Engineer: The target is a tautomerase family protein from Lysobacter: MAILTIDMRSGRTNEQKRRFAAAILDAVNRATGEPRENVHLIIHENPGINLVENGQHLPEIAKPVHEQ

The starting design is an antibody Fv: VH: QVQLPESGPRLVKPSETLSLTCSVSGESINNEEFIWTWIRQHPGKGLEWIGNIDDDGEANYSPSLKTRLTISIDTSKNQFYLRLNSATAADTAVYYCAREALLFSYDEDGDDSQNVWGQGTTVTVSS VL: DIVMTQSPLSLPVTPGEPASISCRSSQSVRVIGNIYMLDWYLQKPGQSPQLLIYLGDRRFSGVPDRFSGSGSGTYFTLKISRVEAEDVGVYYCMQVLDQPHTFGQGTKVEIK

Backbone model:
Amino acid sequence: MAILTIDMRSGRTNEQKRRFAAAILDAVNRATGEPRENVHLIIHENPGINLVENGQHLPEIAKPVHEQ
Amino acid sequence: QVQLPESGPRLVKPSETLSLTCSVSGESINNEEFIWTWIRQHPGKGLEWIGNIDDDGEANYSPSLKTRLTISIDTSKNQFYLRLNSATAADTAVYYCAREALLFSYDEDGDDSQNVWGQGTTVTVSS
Amino acid sequence: DIVMTQSPLSLPVTPGEPASISCRSSQSVRVIGNIYMLDWYLQKPGQSPQLLIYLGDRRFSGVPDRFSGSGSGTYFTLKISRVEAEDVGVYYCMQVLDQPHTFGQGTKVEIK
């Protein structure tokens, strides 16, 4: 059993996160041969301000034209 | 065999509401593995994504249609719906409903729960 | 919106010959590495669209191996190694990274 943890900015829809998760599991399958059921994926969402890259806080993901 | 027939009026008058039903047979619509999608195809043109809805009722809409658009789901009837208010001639198209398998990205075994499209229904908006 | 641009829009072919269709996105549809939120569909005459390729290069279950997808950056290609009569129809690329999901204009493949 493999455990992957991914940290990303908040603001994506559930559908976007589902598609992202599927793509990551496909990437793990291609790289390692691990069946999907052997991979445990955890997505942590953080506001952009909580993430620092190259000494800078990340910007927030732009919201859709119509707020949910 | 999973089938997704679309139904609803073929002729809609301008300013009225375009309403379509997608009836899911052969499997329960209450399934977290899928997302339920509306797509249309204008005469002589390509495909346009309208929006989708999951089994929890979270809907996503094309921004160009969002102010007029409602997508809803009724798991007890095994159906999901499209309502487009204030129809115009620009809404004339073939409308497809579809089931999209998000997990199919890992399913190389070709199971029967793959992406399934309805046969499409033509809606004309005309006086 | 991410604009998807296909070329050519019309592609007459002879059975047994290869065919190639390109698709360009106005911005990145990459997830990670060489994995892209880019699908290919075929709409045969009188039928609903059917999925051929997902994630840029992954062949959908039941799709013949004469179909292949590839891409780099914002440029993607669908190849048919040997066209068969049943392959006629309109081919679409579609991005599913951002909402709205968007399609290319379509490429009509027909027998000469």
């Amino acid at each position: 059993m493999a455990i992957l943890t991914i940290d990303m900015r908040s603001g994506r829809t559930n559908e976007q996160k589902r598609r992202f998760a599927a793509a990551i599991l496909d990437a793990v399958n291609r790289a390692t041969g691990e069946p999907r059921e052997n991979v445990h994926l955890i997505i942590h969402e953080n506001p952009g301000i909580n993430l620092v890259e190259n000494g800078q806080h990340l910007p927030e993901i732009a919201k859709p034209v119509h707020e949910q | 065999q999973v089938q997704l027939p679309e139904s609803g009026p073929r002729l809609v008058k301008p300013s009225e509401t375009l309403s379509l039903t997608c009836s899911v047979s052969g499997e329960s619509i209450n399934n977290e593995e899928f997302i339920w999608t509306w797509i249309r195809q204008h005469p002589g043109k390509g495909l346009e994504w309208i929006g989708n809805i999951d089994d929890d009722g979270e809907a996503n809409y094309s921004p160009s249609l969002k102010t007029r658009l409602t997508i809803s789901i009724d798991t007890s009837k095994n159906q999901f719906y499209l309502r487009l208010n204030s129809a115009t001639a620009a809404d004339t198209a073939v409308y497809y409903c579809a089931r999209e398998a998000l997990l199919f990205s890992y399913d190389e075994d070709g199971d029967d729960s793959q992406n399934v499209w309805g046969q499409g229904t033509t809606v004309t908006v005309s006086s | 919106d991410i604009v998807m641009t296909q070329s050519p829009l019309s592609l007459p072919v002879t059975p047994g010959e290869p065919a190639s269709i390109s698709c360009r996105s106005s911005q990145s549809v990459r997830v990670i590495g060489n994995i892209y939120m880019l699908d290919w569909y075929l709409q045969k005459p009188g039928q609903s669209p059917q999925l051929l390729i997902y994630l840029g290069d992954r062949r959908f279950s039941g799709v013949p191996d004469r179909f292949s997808g590839s891409g780099s950056g914002t440029y993607f290609t669908l190849k048919i190694s040997r066209v068969e009569a049943e392959d006629v129809g309109v081919y679409y690329c579609m991005q599913v990274l951002d909402q709205p999901h968007t399609f290319g204009q379509g490429t009509k493949v027909e027998i000469k």

How does it sit on the target?

Analyst: All structures and outcomes here are computed predictions, not assay results. With each chain numbered sequentially, the Fv covers a mostly helical stretch from target T13 to R30. Heavy-chain D55 and E100 form salt bridges with target R18 and R19, respectively, and heavy-chain L102 lies against both arginines. Light-chain V31, I32 and I35 cover the nonpolar patch of target F20, A23, I24 and A27. Farther along, light-chain D57 pairs with target R30, and light-chain R58 with target D26.

Engineer: What do heavy-chain D55N and N60D do with light-chain L97V?

Analyst: Predicted binding is about unchanged, so the starting design remains the parent, the best so far on which each step builds. Heavy-chain N55 gives up the salt bridge to target R18. Heavy-chain D60 gains a hydrogen bond to target T13 but puts negative charge near E15, while light-chain 97 still just grazes target Q16. Gains and losses may cancel.

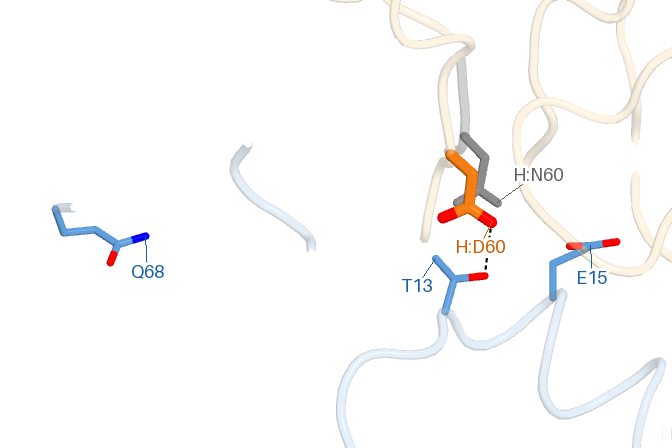
Heavy-chain N60D is shown near target T13 and E15, with the old side chain gray, the new one orange and target residues blue. Only one of the repeated predictions is pictured each time, with dashes for its possible hydrogen bonds; the text follows the consensus of the predictions, so the two can differ.

Engineer: And heavy-chain E58D and N60T with light-chain L55M?

Analyst: That is a poorer predicted binder, and the parent stays. Shortening heavy-chain E58 may cost its hydrogen bond to target N14, and methionine may fit less well against target A23 and D26. No reliable pose emerges to confirm either.

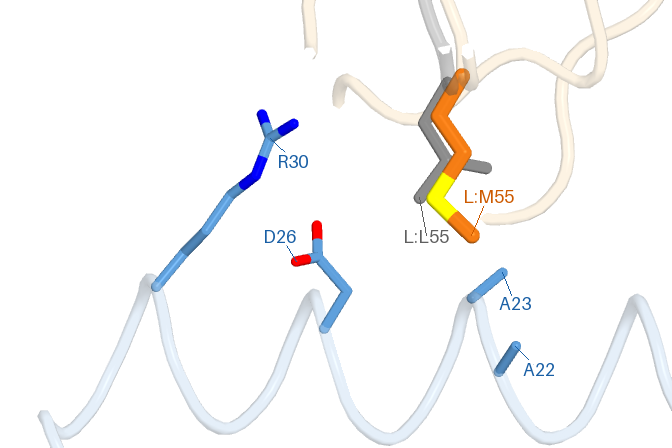
Light-chain L55M is shown with target A23, D26 and R30.

Engineer: What about heavy-chain E58T with light-chain D57Q and D98Q?

Analyst: It underperforms in silico and is dropped. Its placement is uncertain, but the mutations remove the carboxylates that engage target N14 and R30, a plausible cost. Light-chain D98 only brushes target Q16 in the parent.

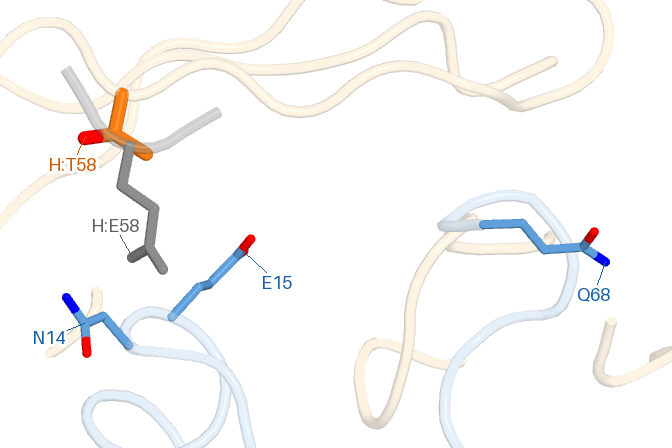
Heavy-chain E58T appears beside target N14 and E15.

Engineer: How do heavy-chain I35Y and E100Q fare with light-chain I32Y and D57W?

Analyst: They are predicted to destabilize the complex greatly, so none is kept. The acidic partners of target R19 and R30 disappear, and tyrosines replace the isoleucines against target E15 and I24. Lost charge pairing and crowding could both matter, though there is no dependable structure to check.

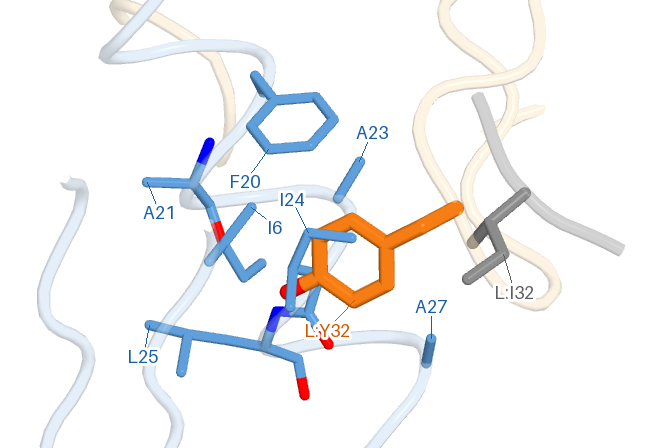
Light-chain I32Y is overlaid on the parent's pose near target F20, I24 and A27.

Engineer: Next come heavy-chain E58T, S105I and Y106F with light-chain I35N.

Analyst: This step yields a poorer predicted binder, leaving the parent in place. The new contacts are unresolved. Asparagine may be too polar where light-chain I35 rests on target A27 and R30, and the bond to target N14 is again at risk. Heavy-chain 105 and 106 have little or no contact in the parent.

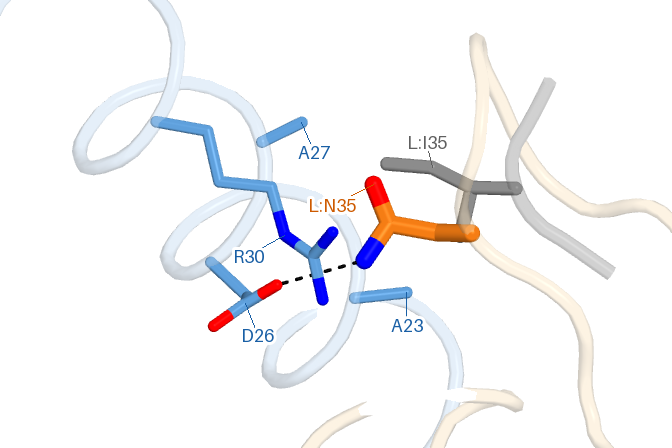
Light-chain I35N is drawn with target A23, A27 and R30.

Engineer: What of heavy-chain L102F and L103R with light-chain M37L and R58Y?

Analyst: The combination outperforms the parent in silico and replaces it. Heavy-chain F102 keeps the packing against target R18 and R19 and extends to E15, while heavy-chain R103 only skims target A22. Light-chain L37 reaches target F20 as well as R19. Light-chain Y58 trades the salt bridge with target D26 for a hydrogen bond to its backbone, and removes a positive charge beside target R30. Broader packing probably helps, but no mutation is isolated.

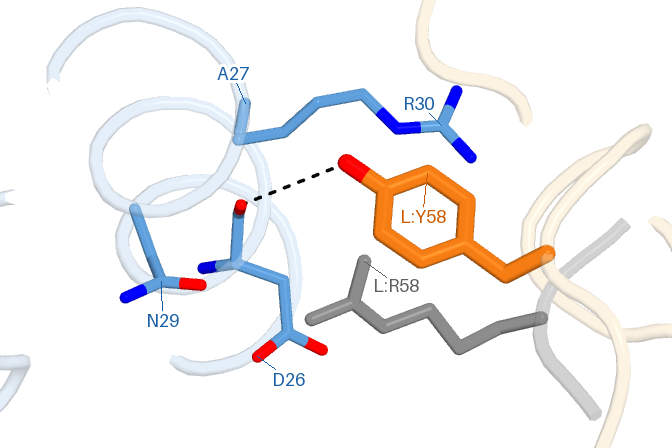
Light-chain R58Y is shown by target D26 and R30.

Engineer: And light-chain L97F alone?

Analyst: It is predicted to stabilize the complex and is carried forward. Both residues make a backbone hydrogen bond with target Q16 and lie against target F20. Since the partners are unchanged, the likely explanation is that a broad aromatic ring covers F20 better.

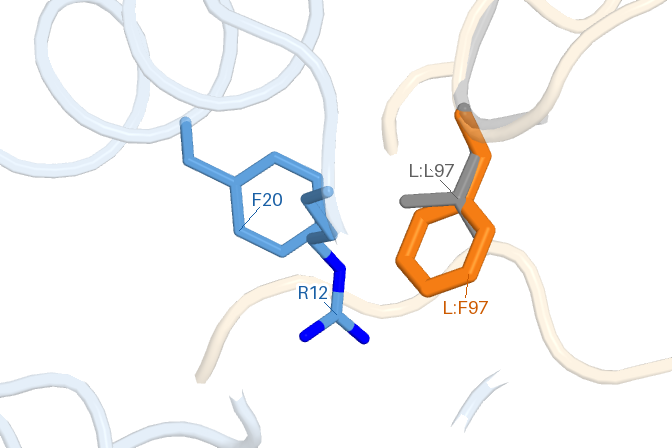
Light-chain L97F appears with target R12 and F20.

Engineer: What follows from heavy-chain E108D with light-chain I35H, Q99H and H101E?

Analyst: A much poorer predicted binder, which is set aside. Light-chain E101 gains a salt bridge to target R19, but replaces a hydrogen bond to target E15 with likely repulsion. Light-chain H99 loses the bond to target T13, light-chain H35 leaves target A23, and light-chain F97 loses its backbone bond to target Q16. These losses apparently outweigh moving the charge of heavy-chain 108 away from target E37.

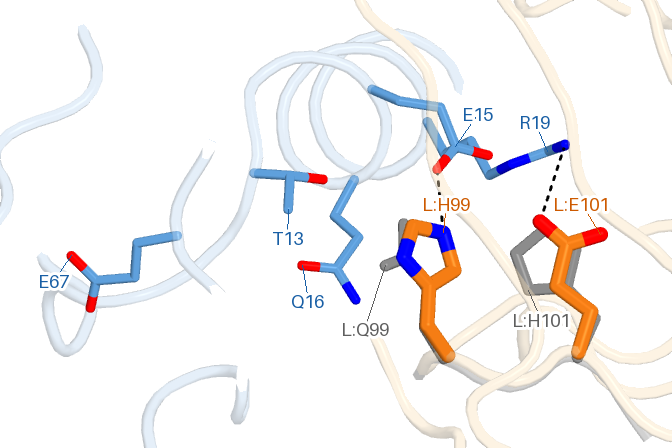
Light-chain Q99H and H101E are shown among target T13, E15, Q16 and R19.

Engineer: Suppose the mutations are light-chain L37Y, D57Q and Y58K.

Analyst: They underperform badly in silico, so the parent holds. With no trustworthy pose, the reasons are conjecture: tyrosine may crowd target R19 and F20, while target R30 loses its acidic partner and may face a lysine's positive charge.

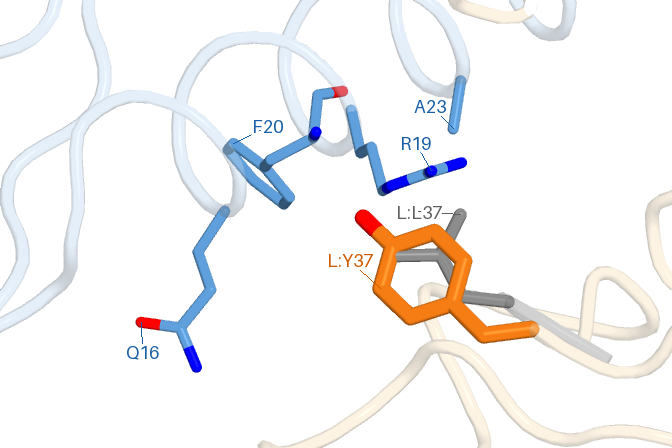
Light-chain L37Y is drawn near target R19, F20 and A23.

Engineer: How about heavy-chain E58T with light-chain Y58D and V96Y?

Analyst: This set is predicted to destabilize the complex and is not kept. Light-chain D58 pairs with target R30 but gives up target D26, and heavy-chain T58 no longer bonds to target N14. Light-chain Y96 still meets target R19, but light-chain L37 loses that contact, and light-chain L55 comes away from target A23 and D26. The added salt bridge seems insufficient compensation.

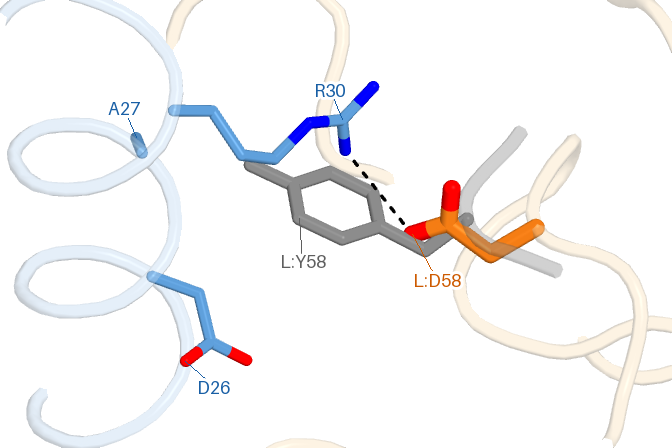
Light-chain Y58D is shown with target D26, A27 and R30.

Engineer: What happens with heavy-chain I35V and R103L plus light-chain Y58R?

Analyst: The result is a better predicted binder and becomes the parent. Restored heavy-chain L103 rests on target A22, and restored light-chain R58 regains its salt bridge to target D26, despite nearby R30. Heavy-chain F104 gains a backbone hydrogen bond with target R36, and heavy-chain Y106 now bonds to and leans on target D26. That closer engagement of CDR-H3 may outweigh fading contacts from heavy-chain V35 and light-chain H101 to target E15, though the mutations' shares cannot be separated.

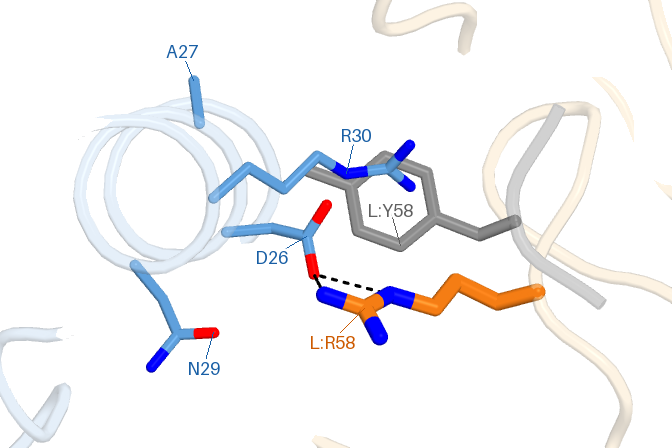
Light-chain Y58R appears near target D26, N29 and R30.

Engineer: And heavy-chain D56E, E100T and D109N?

Analyst: In silico they underperform by a wide margin and are discarded. Heavy-chain 56 and 109 have no lasting target contact before or after, so suspicion falls on heavy-chain T100, which cannot keep the salt bridge to target R19. Heavy-chain F104 also loses its bond to target R36, and heavy-chain Y106 its packing against target D26 and N29.

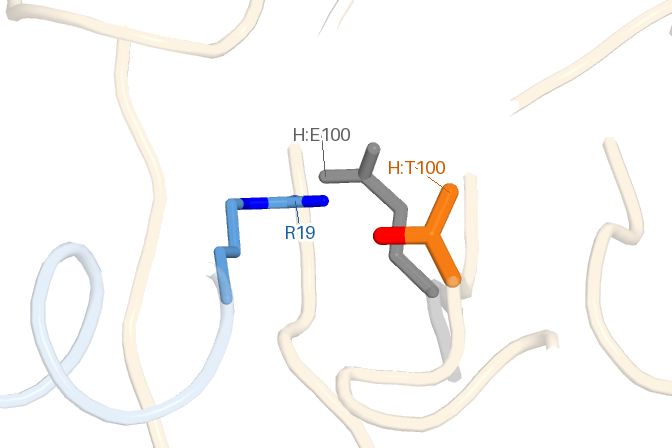
Heavy-chain E100T is shown beside target R19.

Engineer: Consider heavy-chain E100L and Y106R with light-chain L37I and H101N.

Analyst: That design is a far poorer predicted binder, so the parent stands. It has no well-defined pose, but leucine cannot balance the charge of target R19, and arginine in place of heavy-chain Y106 could be repelled by target R36. The light-chain mutations, near target E15, R19 and F20, may contribute too.

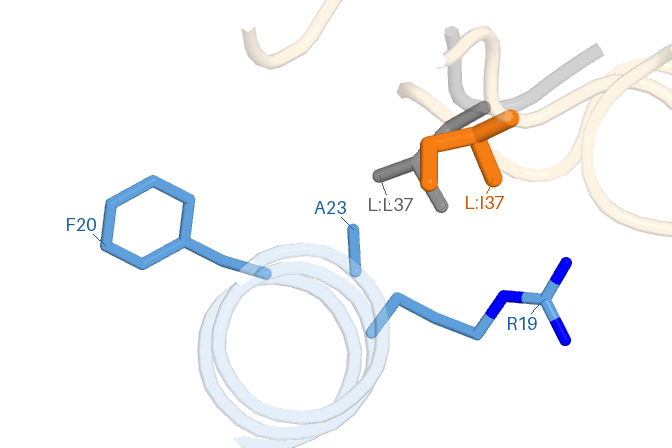
Light-chain L37I is drawn with target R19, F20 and A23.

Engineer: What do heavy-chain E32D, F34V and D111E give?

Analyst: They are predicted to destabilize the complex and are left behind. Their own contacts do not explain it: heavy-chain 32 keeps its backbone bond with target R18, and the others make no steady contact. The effect may be indirect, since heavy-chain F104 and Y106 again lose contacts with target R36, D26 and N29, and light-chain R58 now lies near the like charge of R36.

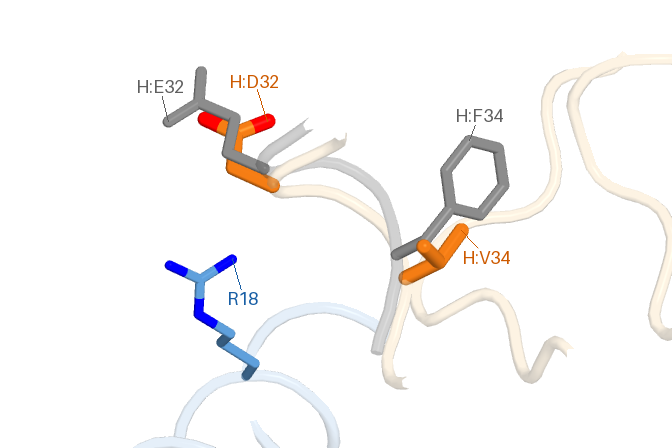
Heavy-chain E32D and F34V appear with target R18.

Engineer: How does heavy-chain D54T do with light-chain I32L and D57S?

Analyst: It underperforms in silico, and the parent is retained. Light-chain L32 still covers target I24, and heavy-chain T54 merely grazes target R18. Light-chain S57 reduces the salt bridge with target R30 to a hydrogen bond, a possible cost despite new heavy-chain bonds to target N14 and E15.

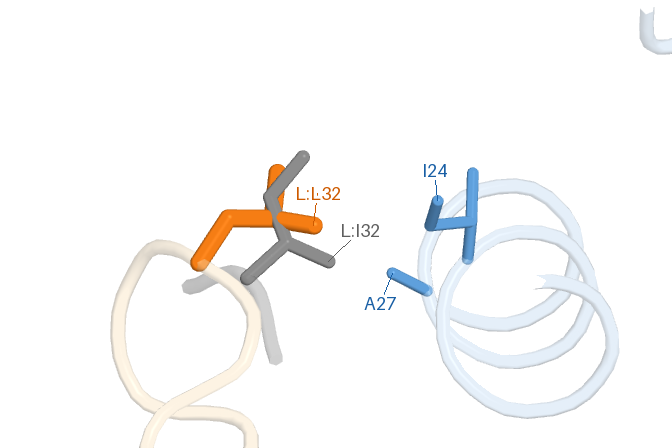
Light-chain I32L is shown by target I24 and A27.

Engineer: And the same heavy-chain D54T and light-chain I32L, now with light-chain L55I?

Analyst: This too is a poorer predicted binder and is dropped. Light-chain I55 keeps target D26 but loses A23, and light-chain I35 slips off target R30, suggesting that side-chain branching matters. The shared mutations make the same contacts as in the previous step and could be responsible for both results.

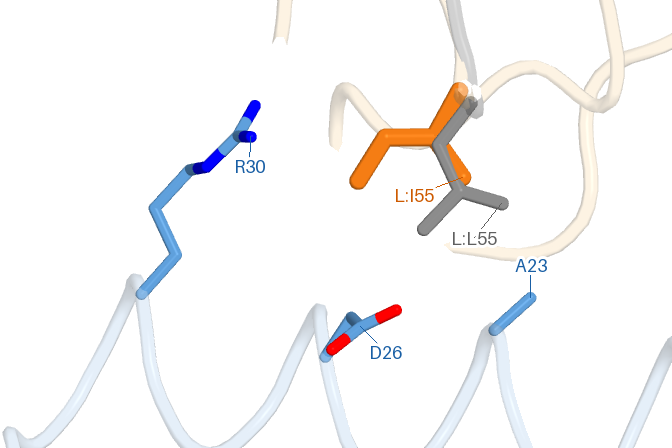
Light-chain L55I is drawn beside target A23, D26 and R30.

Engineer: What about heavy-chain N60Q and Y106E with light-chain I35L?

Analyst: They are predicted to destabilize the complex severely and are not adopted. Heavy-chain E106 loses the tyrosine's contacts with target D26, N29 and R36, perhaps because it lacks the ring and shares D26's charge. Light-chain L35 keeps target A27 but exchanges A23 and R30 for I24, while light-chain V31 and I32 lose packing. Heavy-chain 60 stays peripheral.

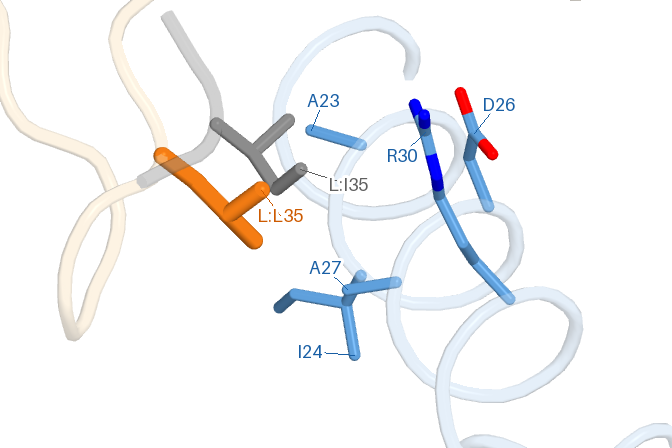
Light-chain I35L appears among target A23, I24, A27 and R30.

Engineer: Which design comes out best overall?

Analyst: The parent established in step eleven: VH: QVQLPESGPRLVKPSETLSLTCSVSGESINNEEFVWTWIRQHPGKGLEWIGNIDDDGEANYSPSLKTRLTISIDTSKNQFYLRLNSATAADTAVYYCAREAFLFSYDEDGDDSQNVWGQGTTVTVSS VL: DIVMTQSPLSLPVTPGEPASISCRSSQSVRVIGNIYLLDWYLQKPGQSPQLLIYLGDRRFSGVPDRFSGSGSGTYFTLKISRVEAEDVGVYYCMQVFDQPHTFGQGTKVEIK

It differs from the start by heavy-chain I35V and L102F and light-chain M37L and L97F. It is a far better predicted binder than the starting design, with moderate confidence in the modelled interface.

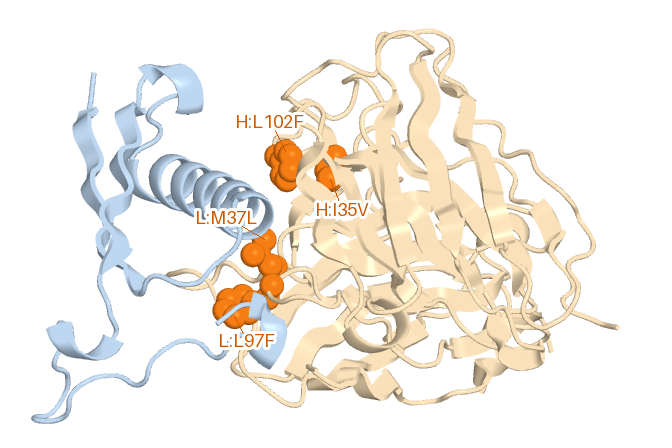
The whole final complex is shown with the target pale blue, the binder pale orange and side chains that differ from the start as orange spheres.

Engineer: So what does this target want from a binder?

Analyst: The predictions favor nonpolar packing along the helix, flanked by matched charges. That means aromatic rings at light-chain 97 against target F20, the only gain traced to a single mutation, and at heavy-chain 102 over target E15, R18 and R19. Aliphatic side chains at light-chain 31, 32, 35, 37 and 55 and heavy-chain 103 cover the surface from target F20 to A27.

They also favor acids at heavy-chain 100 and light-chain 57 for target R19 and R30, and hydrogen bonds from heavy-chain E58 to target N14, heavy-chain Y106 to target D26, and light-chain Q99 to target T13 and E15. Arginine and tyrosine at light-chain 58 both appear in improved designs.

The cautions come from combined mutations and are less certain. The predictions argue against removing those acids, placing negative charge at light-chain 101 or heavy-chain 106, and putting bulky or polar groups into the light-chain aliphatic patch, where even swapping leucine and isoleucine may disturb the fit.